Shaping an antibody against a SpoIIAA-like protein

An arginine on a loop of the target, a SpoIIAA-like protein, sits among aromatic rings and acidic side chains from the starting antibody's heavy chain. Beside it, the light chain meets a target helix. All structures and binding outcomes described here are computed, not measured.

Target sequence: MQGLYTEIHNEKEIVVIDYSIVPHELEFDLMKYSLEYITKYERTSALVLEIISRVKLKQEILDYFPQYFDEIKGHVKRWGSVGFGKLIFKEMIDTKLITPRPGENRNIDWFETKEEALEFLIQDYQ

Starting heavy and light variable domains: VH: QVQLVQSGAEVKKPGASVKVSCKASGYTFTDFYIHWVRQAPGQGLEWMGYIYPEDSETKYNEKFKGKATMTSDTSASTAYMELSSLRSDDTAVYYCARVKEGGPRNFFYWGQGTTVTVSS VL: DIVMTQSPSTLSASVGDRVTITCKASQSISYFVAWYQQKPGKAPKLLISDASKLQSGVPSRFSGSGSGTEFTLTISSLQPDDFATYFCQQYYTILTTFGQGTKLEIK

Here is the predicted structure of the unmutated complex.
Amino acid sequence: MQGLYTEIHNEKEIVVIDYSIVPHELEFDLMKYSLEYITKYERTSALVLEIISRVKLKQEILDYFPQYFDEIKGHVKRWGSVGFGKLIFKEMIDTKLITPRPGENRNIDWFETKEEALEFLIQDYQ
Amino acid sequence: QVQLVQSGAEVKKPGASVKVSCKASGYTFTDFYIHWVRQAPGQGLEWMGYIYPEDSETKYNEKFKGKATMTSDTSASTAYMELSSLRSDDTAVYYCARVKEGGPRNFFYWGQGTTVTVSS
Amino acid sequence: DIVMTQSPSTLSASVGDRVTITCKASQSISYFVAWYQQKPGKAPKLLISDASKLQSGVPSRFSGSGSGTEFTLTISSLQPDDFATYFCQQYYTILTTFGQGTKLEIK
């Protein structure tokens, strides 16, 4: 599906969920497609980059997100959001789906730039 | 670089047991499942199961429950598969395998294979 | 269990030929199919993930397509190095299964 693809960075495969390249009416379809894709990953193994280009998301995305997150999080090693992904990240904190940014065990975070998110995703190295 | 190095070929009699090893290097052993795949002579590939070294979670293909036992030694970065009560139809090449970092549940890294021959 | 059925079982072809190998799943598996090449005495080599994603270092003459229940591996212009056995794999379920293999032989 358009909007879900992979990139290689420092020999690691990054799953990209790119909402910026899909029409607004297909955002929920991309969300469901990403769930199907990432749940084929082994426990705590997926490195995920989420790119969000809109200030306001469709209500059906916000309503579905708790179930989506519960199903997907066990497959994710690290998740980095970029752009307006800050708003989703804040919503997750406000609804207590994740804890506020503690000093430890953080595997989900928001970044201003793709480069910062990629550095976060590929860290933890030999 | 990721490497999976398996123990050498084994010749066994029916009724014996064999323990195949898979020594991992070039990555954090406890971060990835080790899968085992069988290939009988002239035949295709059969997935046997996996182990997650961090907590020893295992899952077996139903066909191999009671035949295969998968274990690991995290201090040696080594996974093991023991085959019990060997019969001639257990003759096969046995592979360990691992996914690519960040990749889905398919096998990019493979051991070189261990040939187990069961004959009278 | 999801059964993966390959066809043909054996394929004879000449260098330069275009060849196509088919894999059919016993149920819909979306696009969660990988293709492997195996040469005698060697471990399988991953060629394609997610039905169509070519792995790094694999020649561009290899391609994959399909979704749902039917998948194809195509070699656009067969080279001597391509004579091998090819397997498909579904990873839609944790209980992953392989096709029975297709042996590609020199004509």
């Amino acid at each position: 599906m358009q909007g879900l693809y992979t990139e290689i960075h420092n020999e690691k495969e990054i799953v990209v969920i790119d909402y910026s390249i899909v029409p607004h009416e297909l955002e929920f379809d991309l969300m469901k497609y990403s769930l199907e894709y990432i749940t084929k990953y082994e426990r705590t193994s997926a490195l995920v980059l989420e790119i969000i280009s809109r200030v306001k998301l469709k209500q059906e995305i916000l309503d579905y997100f708790p179930q989506y997150f519960d199903e997907i999080k066990g497959h994710v090693k690290r998740w980095g959001s970029v752009g307006f992904g800050k708003l989703i990240f804040k919503e997750m904190i406000d609804t207590k789906l994740i804890t506020p940014r503690p000093g430890e065990n953080r595997n989900i975070d928001w970044f201003e730039t793709k480069e910062e998110a990629l550095e976060f995703l590929i860290q933890d190295y030999q | 670089q990721v490497q999976l190095v398996q123990s050498g070929a084994e010749v066994k009699k029916p009724g014996a047991s064999v323990k195949v090893s898979c020594k991992a290097s070039g990555y954090t052993f406890t971060d990835f499942y080790i899968h085992w795949v069988r290939q009988a002579p002239g035949q295709g590939l059969e997935w046997m199961g996996y182990i997650y070294p961090e907590d020893s979670e295992t899952k077996y293909n139903e066909k191999f429950k009671g035949k295969a036992t998968m274990t690991s030694d995290t201090s040696a970065s080594t996974a093991y598969m023991e085959l019990s009560s060997l019969r001639s139809d257990d003759t096969a090449v046995y592979y360990c395998a691992r996914v690519k970092e960040g990749g889905p549940r398919n096998f990019f890294y493979w051991g070189q294979g261990t040939t187990v021959t069961v004959s009278s | 269990d999801i059964v993966m059925t390959q066809s043909p079982s054996t394929l004879s072809a000449s260098v330069g030929d275009r060849v196509t190998i088919t894999c059919k799943a016993s149920q819909s598996i979306s696009y969660f199919v990988a293709w492997y090449q195996q040469k005698p005495g060697k471990a399988p080599k991953l060629l394609i993930s997610d039905a169509s994603k070519l792995q790094s270092g694999v020649p561009s003459r290899f391609s994959g397509s399909g979704s749902g229940t039917e998948f194809t591996l195509t070699i656009s212009s067969l080279q001597p190095d391509d004579f091998a056995t090819y397997f498909c794999q579904q990873y839609y379920t944790i209980l992953t299964t392989f096709g029975q293999g297709t042996k590609l032989e020199i004509k």

Numbering runs sequentially along each chain rather than by an antibody scheme. Residues marked heavy or light belong to the binder, and each mutant is compared with its parent, the best design up to that point.

Heavy Gly103, in CDR-H3, grazes target Glu13 and Tyr41. Is the Gly103Ala mutant predicted to bind worse than the parent? No, it is about equivalent, and the parent stays. Alanine grazes the same residues, and neighboring heavy Pro104 gains contact with target Lys40. There seems to be room for a methyl group, but little reward.

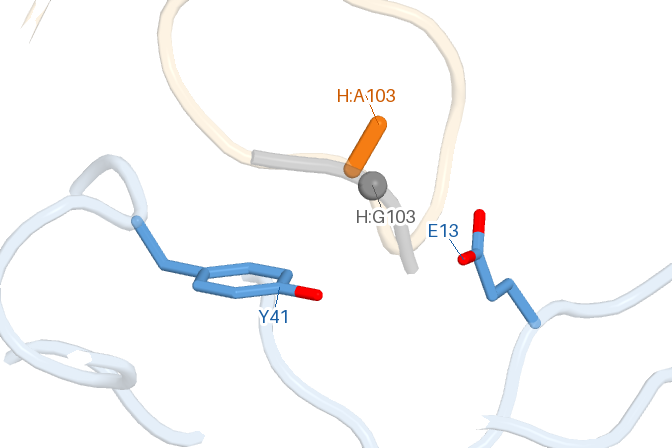
Heavy Gly103Ala, with the old residue in gray, the new in orange, and target Glu13 and Tyr41 in blue. Only one of the repeated predictions is pictured each time, with dashes for its possible hydrogen bonds; some don't hold up in repeat predictions, and the text doesn't count them.

Heavy Tyr33, in CDR-H1, lies against target Glu42 and Arg43 and hydrogen bonds to the arginine. With Tyr33Arg, does the binder hold on any differently? Yes, its predicted hold is far weaker. No reliable bound arrangement emerges, plausibly because a flat ring gives way to a positive charge beside target Arg43.

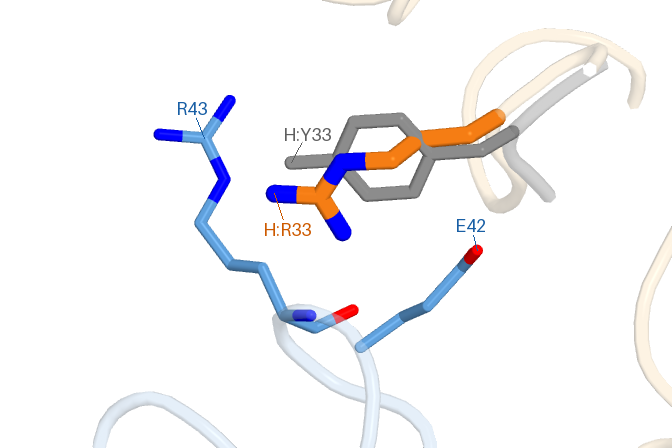
Heavy Tyr33Arg beside target Glu42 and Arg43.

In CDR-H3, the backbone of heavy Gly102 hydrogen bonds to target Tyr41, while heavy Arg105 rests on target Lys40 and bonds to its backbone. Is Gly102Leu with Arg105Ala an upgrade? No, it is a large predicted downgrade, with no dependable fit. Leucine may crowd the loop and alanine may sacrifice the arginine's contacts, but their effects cannot be separated.

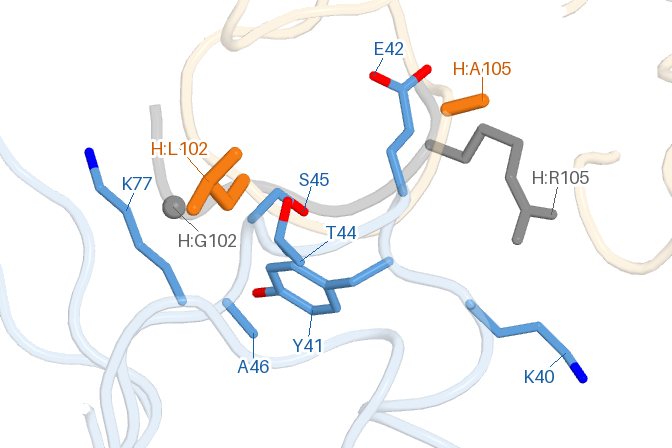
Heavy Gly102Leu and Arg105Ala laid onto the parent's pose, near target Lys40, Tyr41 and Glu42.

Heavy Pro104, also in CDR-H3, sits against target Tyr41. How does Pro104Phe compare with the parent in predicted affinity? It falls far short, and its placement is uncertain. Proline restricts the backbone, so phenylalanine may lose a useful loop shape while adding awkward bulk.

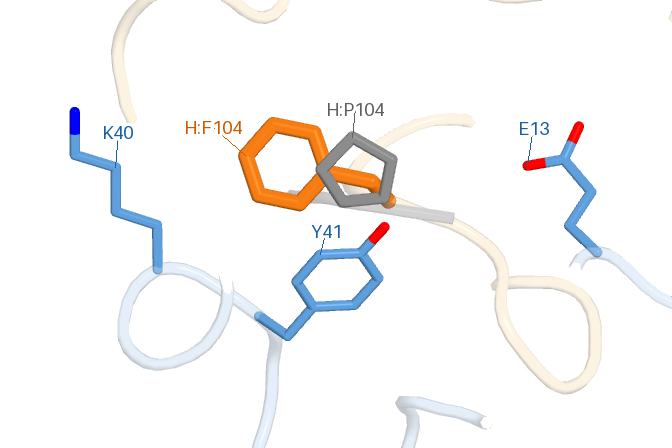
Heavy Pro104Phe with target Glu13, Lys40 and Tyr41.

Heavy Tyr33Phe removes the hydroxyl from the ring that meets target Glu42 and Arg43. Is this mutant expected to bind worse? No, it is far better, and becomes the parent. The ring keeps its packing without the hydrogen bond, and heavy Asp31 gains a salt bridge to target Lys77. Taken with the arginine mutant, this suggests that the ring is what matters. A hydroxyl can cost more to pull out of water than its bond repays.

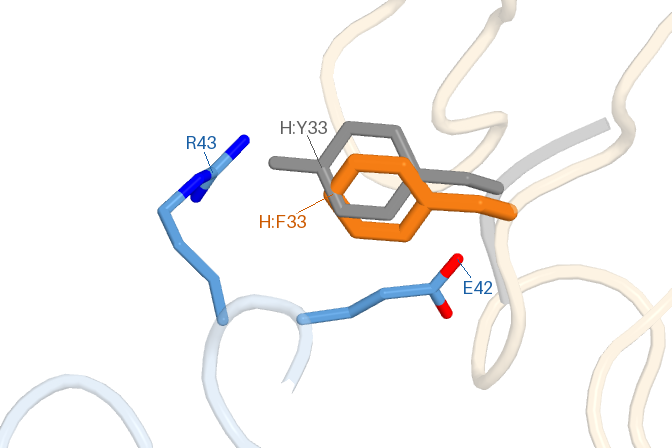
Heavy Tyr33Phe beside target Glu42 and Arg43.

Heavy Glu57, in CDR-H2, forms a salt bridge with target Arg43. Does swapping in Glu57Pro change the modelled grip? Yes, it weakens greatly, leaving no convincing complex. Proline cannot pair with the arginine and may also distort the backbone.

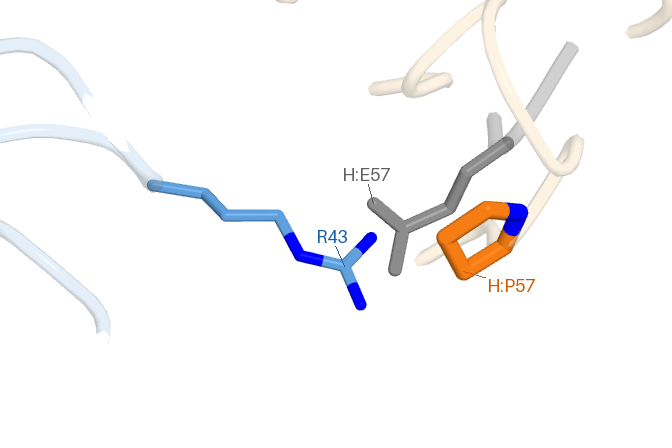
Heavy Glu57Pro next to target Arg43.

Heavy His35, in CDR-H1, hydrogen bonds to target Glu42. Light Lys53, in CDR-L2, hydrogen bonds to target Thr6 and pairs with the charge of target Glu13. Is heavy His35Ala with light Lys53Leu an upgrade? No, the prediction is a steep downgrade, without a settled binding position. Each swap removes a polar partner for a target glutamate, so either or both could be responsible.

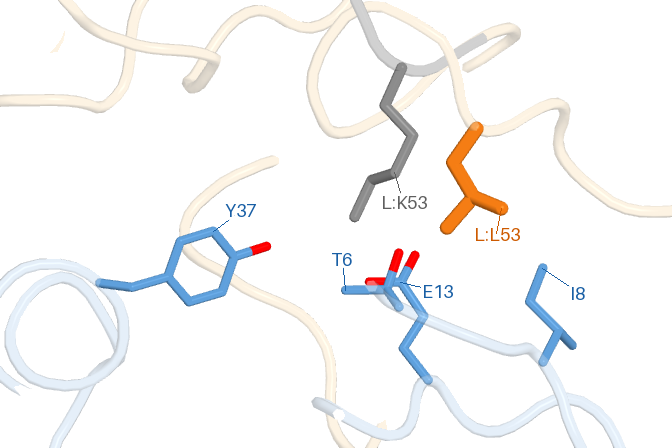
Light Lys53Leu among target Thr6, Ile8, Glu13 and Tyr37.

Heavy Pro104Leu replaces the proline resting on target Tyr41 with a flexible hydrophobic side chain. How does its computed affinity compare? It falls far below the parent's. Leucine touches target Lys40 and Tyr41, but heavy Gly102 loses its bond to that tyrosine, and light Phe32 and Asp50 lose packing on target Glu36 and Tyr37, respectively. Light Lys53 gains a bond to the backbone of target Thr6, while light Asp50 nears the like charge of target Glu13. The swap appears to disturb how both chains sit.

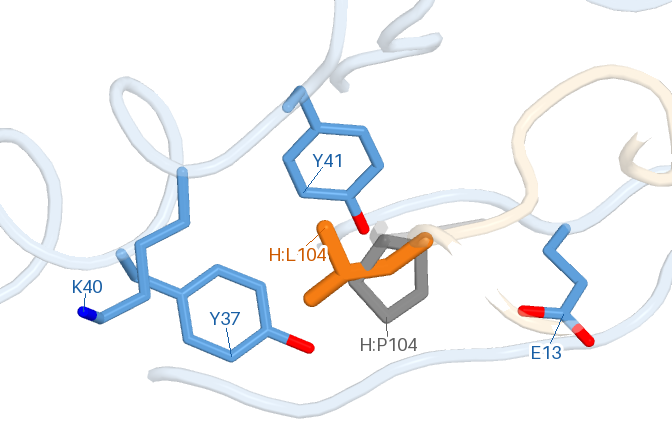
Heavy Pro104Leu with target Glu13, Tyr37, Lys40 and Tyr41.

Heavy Val99, at the start of CDR-H3, presses against target Glu42. Is Val99Ile predicted to bind worse? No, it is better, and is carried forward. Isoleucine keeps that contact and may fill the space more snugly. The contacts alone do not explain the gain: heavy Gly102 loses its bond to target Tyr41, heavy Arg105 stops packing against target Lys40, and light Asp50 approaches target Glu13.

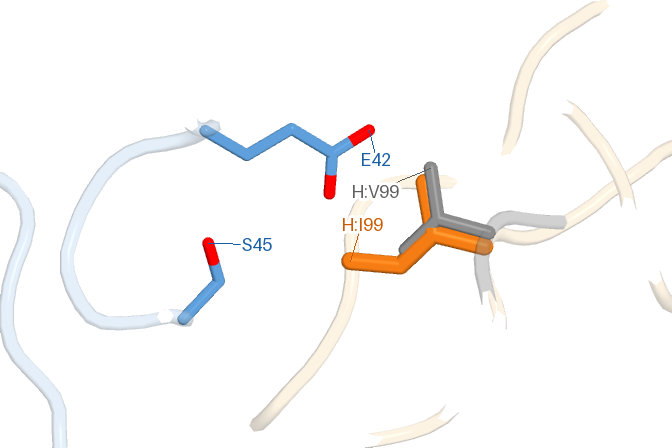
Heavy Val99Ile near target Glu42 and Ser45.

Heavy Gly102 now only brushes target Glu13, Tyr41, Ser45 and Leu47, while heavy Pro104 still leans on that tyrosine. With Gly102Ser and Pro104Asp, does the binder hold on differently? Yes, it is predicted to lose much of its hold, and cannot be placed reliably. The turn may need glycine's freedom, proline's constraint or both, and aspartate is an unlikely match for an aromatic face.

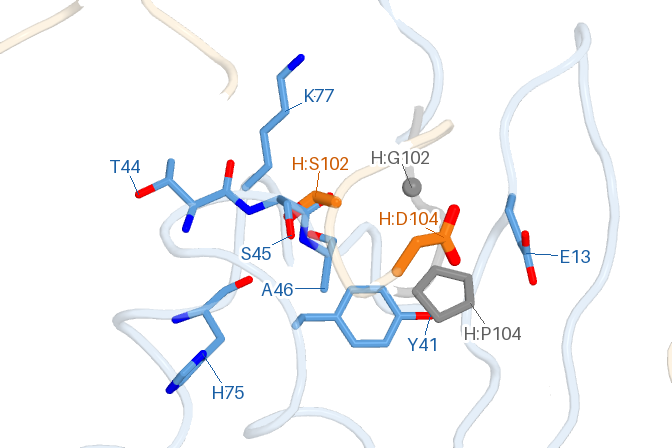
Heavy Gly102Ser and Pro104Asp laid onto the parent's pose, near target Glu13, Tyr41 and Ser45.

Heavy Asp55, in CDR-H2, makes a salt bridge to target Arg43. Heavy Arg105 bonds to the backbone of target Lys40 and lies along target Glu42. Is Asp55Pro with Arg105Gly an upgrade? No, it is a major computed downgrade, with no clear docking. Losing charged side chains that engage the same stretch of target is a likely cause, though neither swap is tested alone.

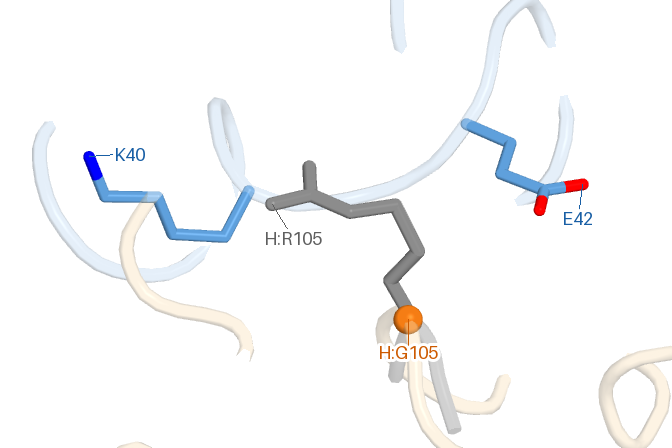
Heavy Arg105Gly beside target Lys40 and Glu42.

Heavy Asn106, in CDR-H3, has no lasting contact with the target. How does Asn106Thr compare in predicted affinity? It matches the parent closely, so the parent stays. Threonine makes no steady contact either, and new packing between light Lys53 and target Thr6 brings no evident benefit.

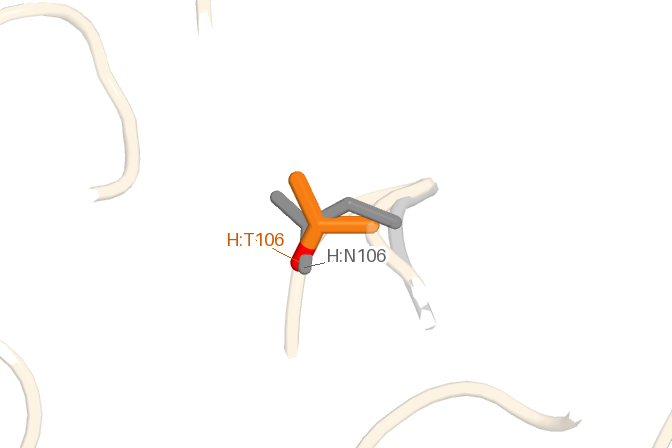
Heavy Asn106Thr, with no target residue close enough to draw.

Heavy Lys100, in CDR-H3, skims target Ile8, Glu11 and Glu13, and heavy Arg105 meets target Lys40 and Glu42. Is the mutant with Lys100Asp and Arg105Glu expected to bind worse? Yes, far worse, and no trustworthy complex results. Both swaps put negative charge near target glutamates, making repulsion a reasonable explanation for the pair.

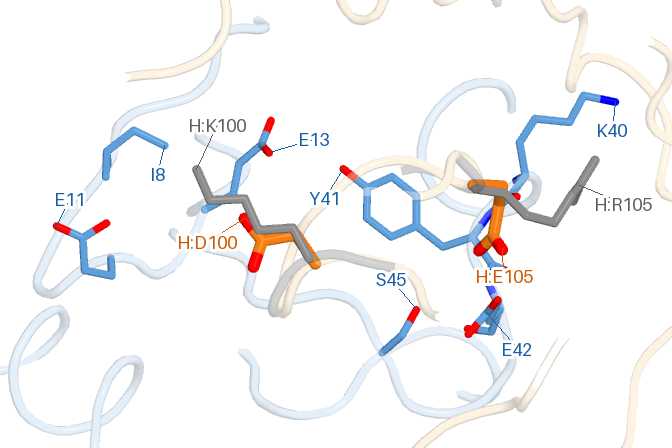
Heavy Lys100Asp and Arg105Glu laid onto the parent's pose, near target Glu11, Glu13, Lys40 and Glu42.

Heavy Thr28, in CDR-H1, makes no consistent target contact, and heavy Gly103 lightly touches target Glu13 and Tyr41. Do Thr28Pro and Gly103Lys change the hold? Yes, the modelled hold is far poorer and the binding position unresolved. Lysine may be too large where alanine fits, or proline may bend CDR-H1 unfavorably.

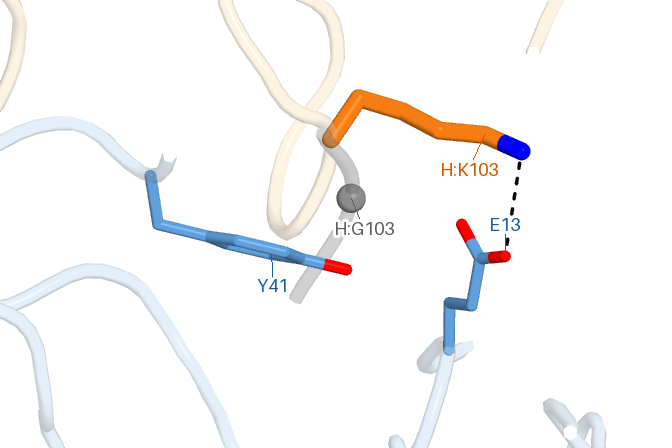
Heavy Gly103Lys with target Glu13 and Tyr41.

Light Tyr31, in CDR-L1, lies against Tyr33 and Tyr37 of the target helix and hydrogen bonds to the former. Is light Tyr31Ile, together with heavy Asn106Thr away from the contacts, an upgrade? Yes, a predicted upgrade, and both swaps enter the parent. Isoleucine only grazes target Tyr33, and threonine still has no steady partner. Since Asn106Thr alone changes little, the light swap probably supplies the gain, although the two could cooperate. The reduced contact does not explain why.

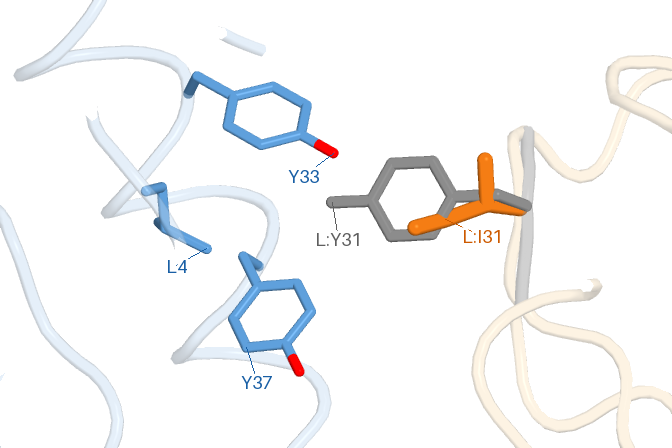
Light Tyr31Ile near target Leu4, Tyr33 and Tyr37.

Heavy Pro104Val exchanges the proline on target Tyr41 for a residue of similar size. How does its expected affinity compare with the parent's? It falls far short, even though valine reaches both target Tyr37 and Tyr41. With phenylalanine and leucine also faring poorly, proline's backbone constraint is a better explanation than size alone.

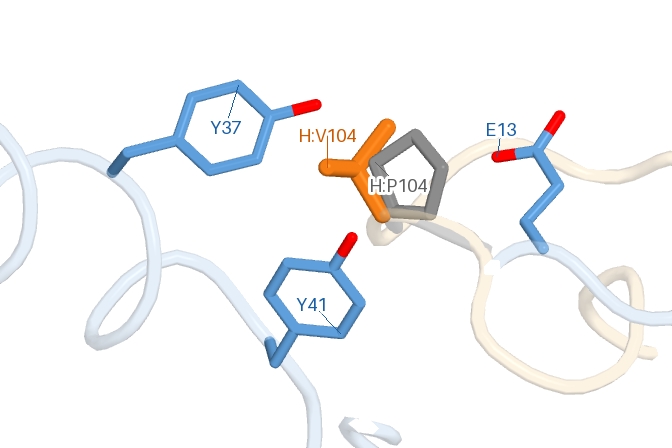
Heavy Pro104Val with target Glu13, Tyr37 and Tyr41.

Heavy Ile99 rests against target Glu42. Is Ile99Ser predicted to bind worse? Yes, it is worse, and isoleucine stays. Serine hydrogen bonds to the glutamate and heavy Gly102 regains its bond to target Tyr41, but light Tyr92 loses its backbone bond to target Lys40. Isoleucine's lead over both valine and serine suggests that nonpolar bulk is worth more here than a hydrogen bond.

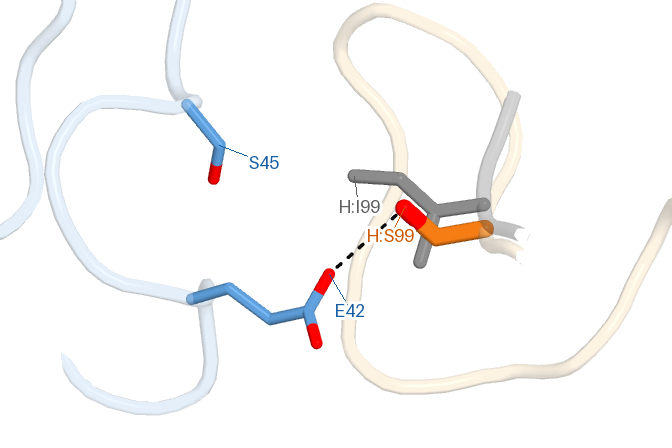
Heavy Ile99Ser near target Glu42 and Ser45.

The best design overall carries heavy Tyr33Phe, Val99Ile and Asn106Thr with light Tyr31Ile. It is predicted to bind far better than the start, and its interface is modelled with confidence.

Final sequences: VH: QVQLVQSGAEVKKPGASVKVSCKASGYTFTDFFIHWVRQAPGQGLEWMGYIYPEDSETKYNEKFKGKATMTSDTSASTAYMELSSLRSDDTAVYYCARIKEGGPRTFFYWGQGTTVTVSS VL: DIVMTQSPSTLSASVGDRVTITCKASQSISIFVAWYQQKPGKAPKLLISDASKLQSGVPSRFSGSGSGTEFTLTISSLQPDDFATYFCQQYYTILTTFGQGTKLEIK

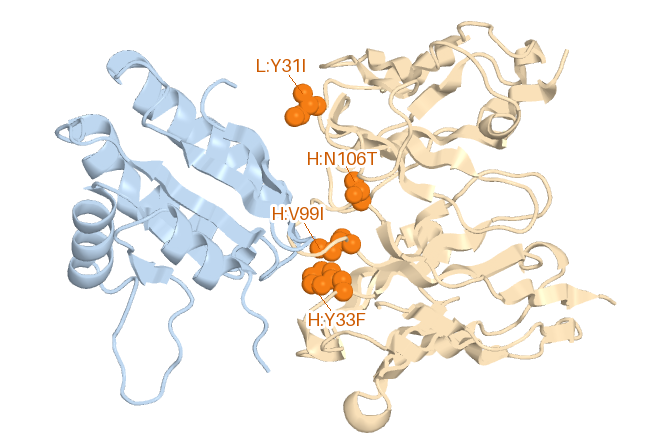
The whole final complex, with the target in pale blue, the binder in pale orange and the side chains that differ from the start as orange spheres.

What does this target want from a binder? The predictions favor a close fit around target Lys40 through Arg43. Target Arg43 takes aromatic rings at heavy 33 and 52, with phenylalanine preferred at 33, and acids at heavy 55 and 57. Target Glu42 takes a hydrogen bond from heavy His35 and nonpolar bulk from heavy Ile99. In CDR-H3, the favored designs keep proline at heavy 104 against target Tyr41, glycine at 102, a small residue at 103 and arginine at 105, though the evidence for 102 and 105 comes only from paired swaps.

Around this core, heavy Asp31 and Glu101 pair with target lysines, light Lys53 pairs with target Glu13, and light Phe32, Asp50 and Tyr92 cover target Tyr37 and Lys40. None of these positions is tested by a swap of its own. At light 31, isoleucine appears preferable to tyrosine. The predictions argue against replacing heavy Pro104, putting arginine at heavy 33 or proline at heavy 57, and turning the basic residues of CDR-H3 acidic together. They also favor preserving loop shape and packing over simply adding contacts.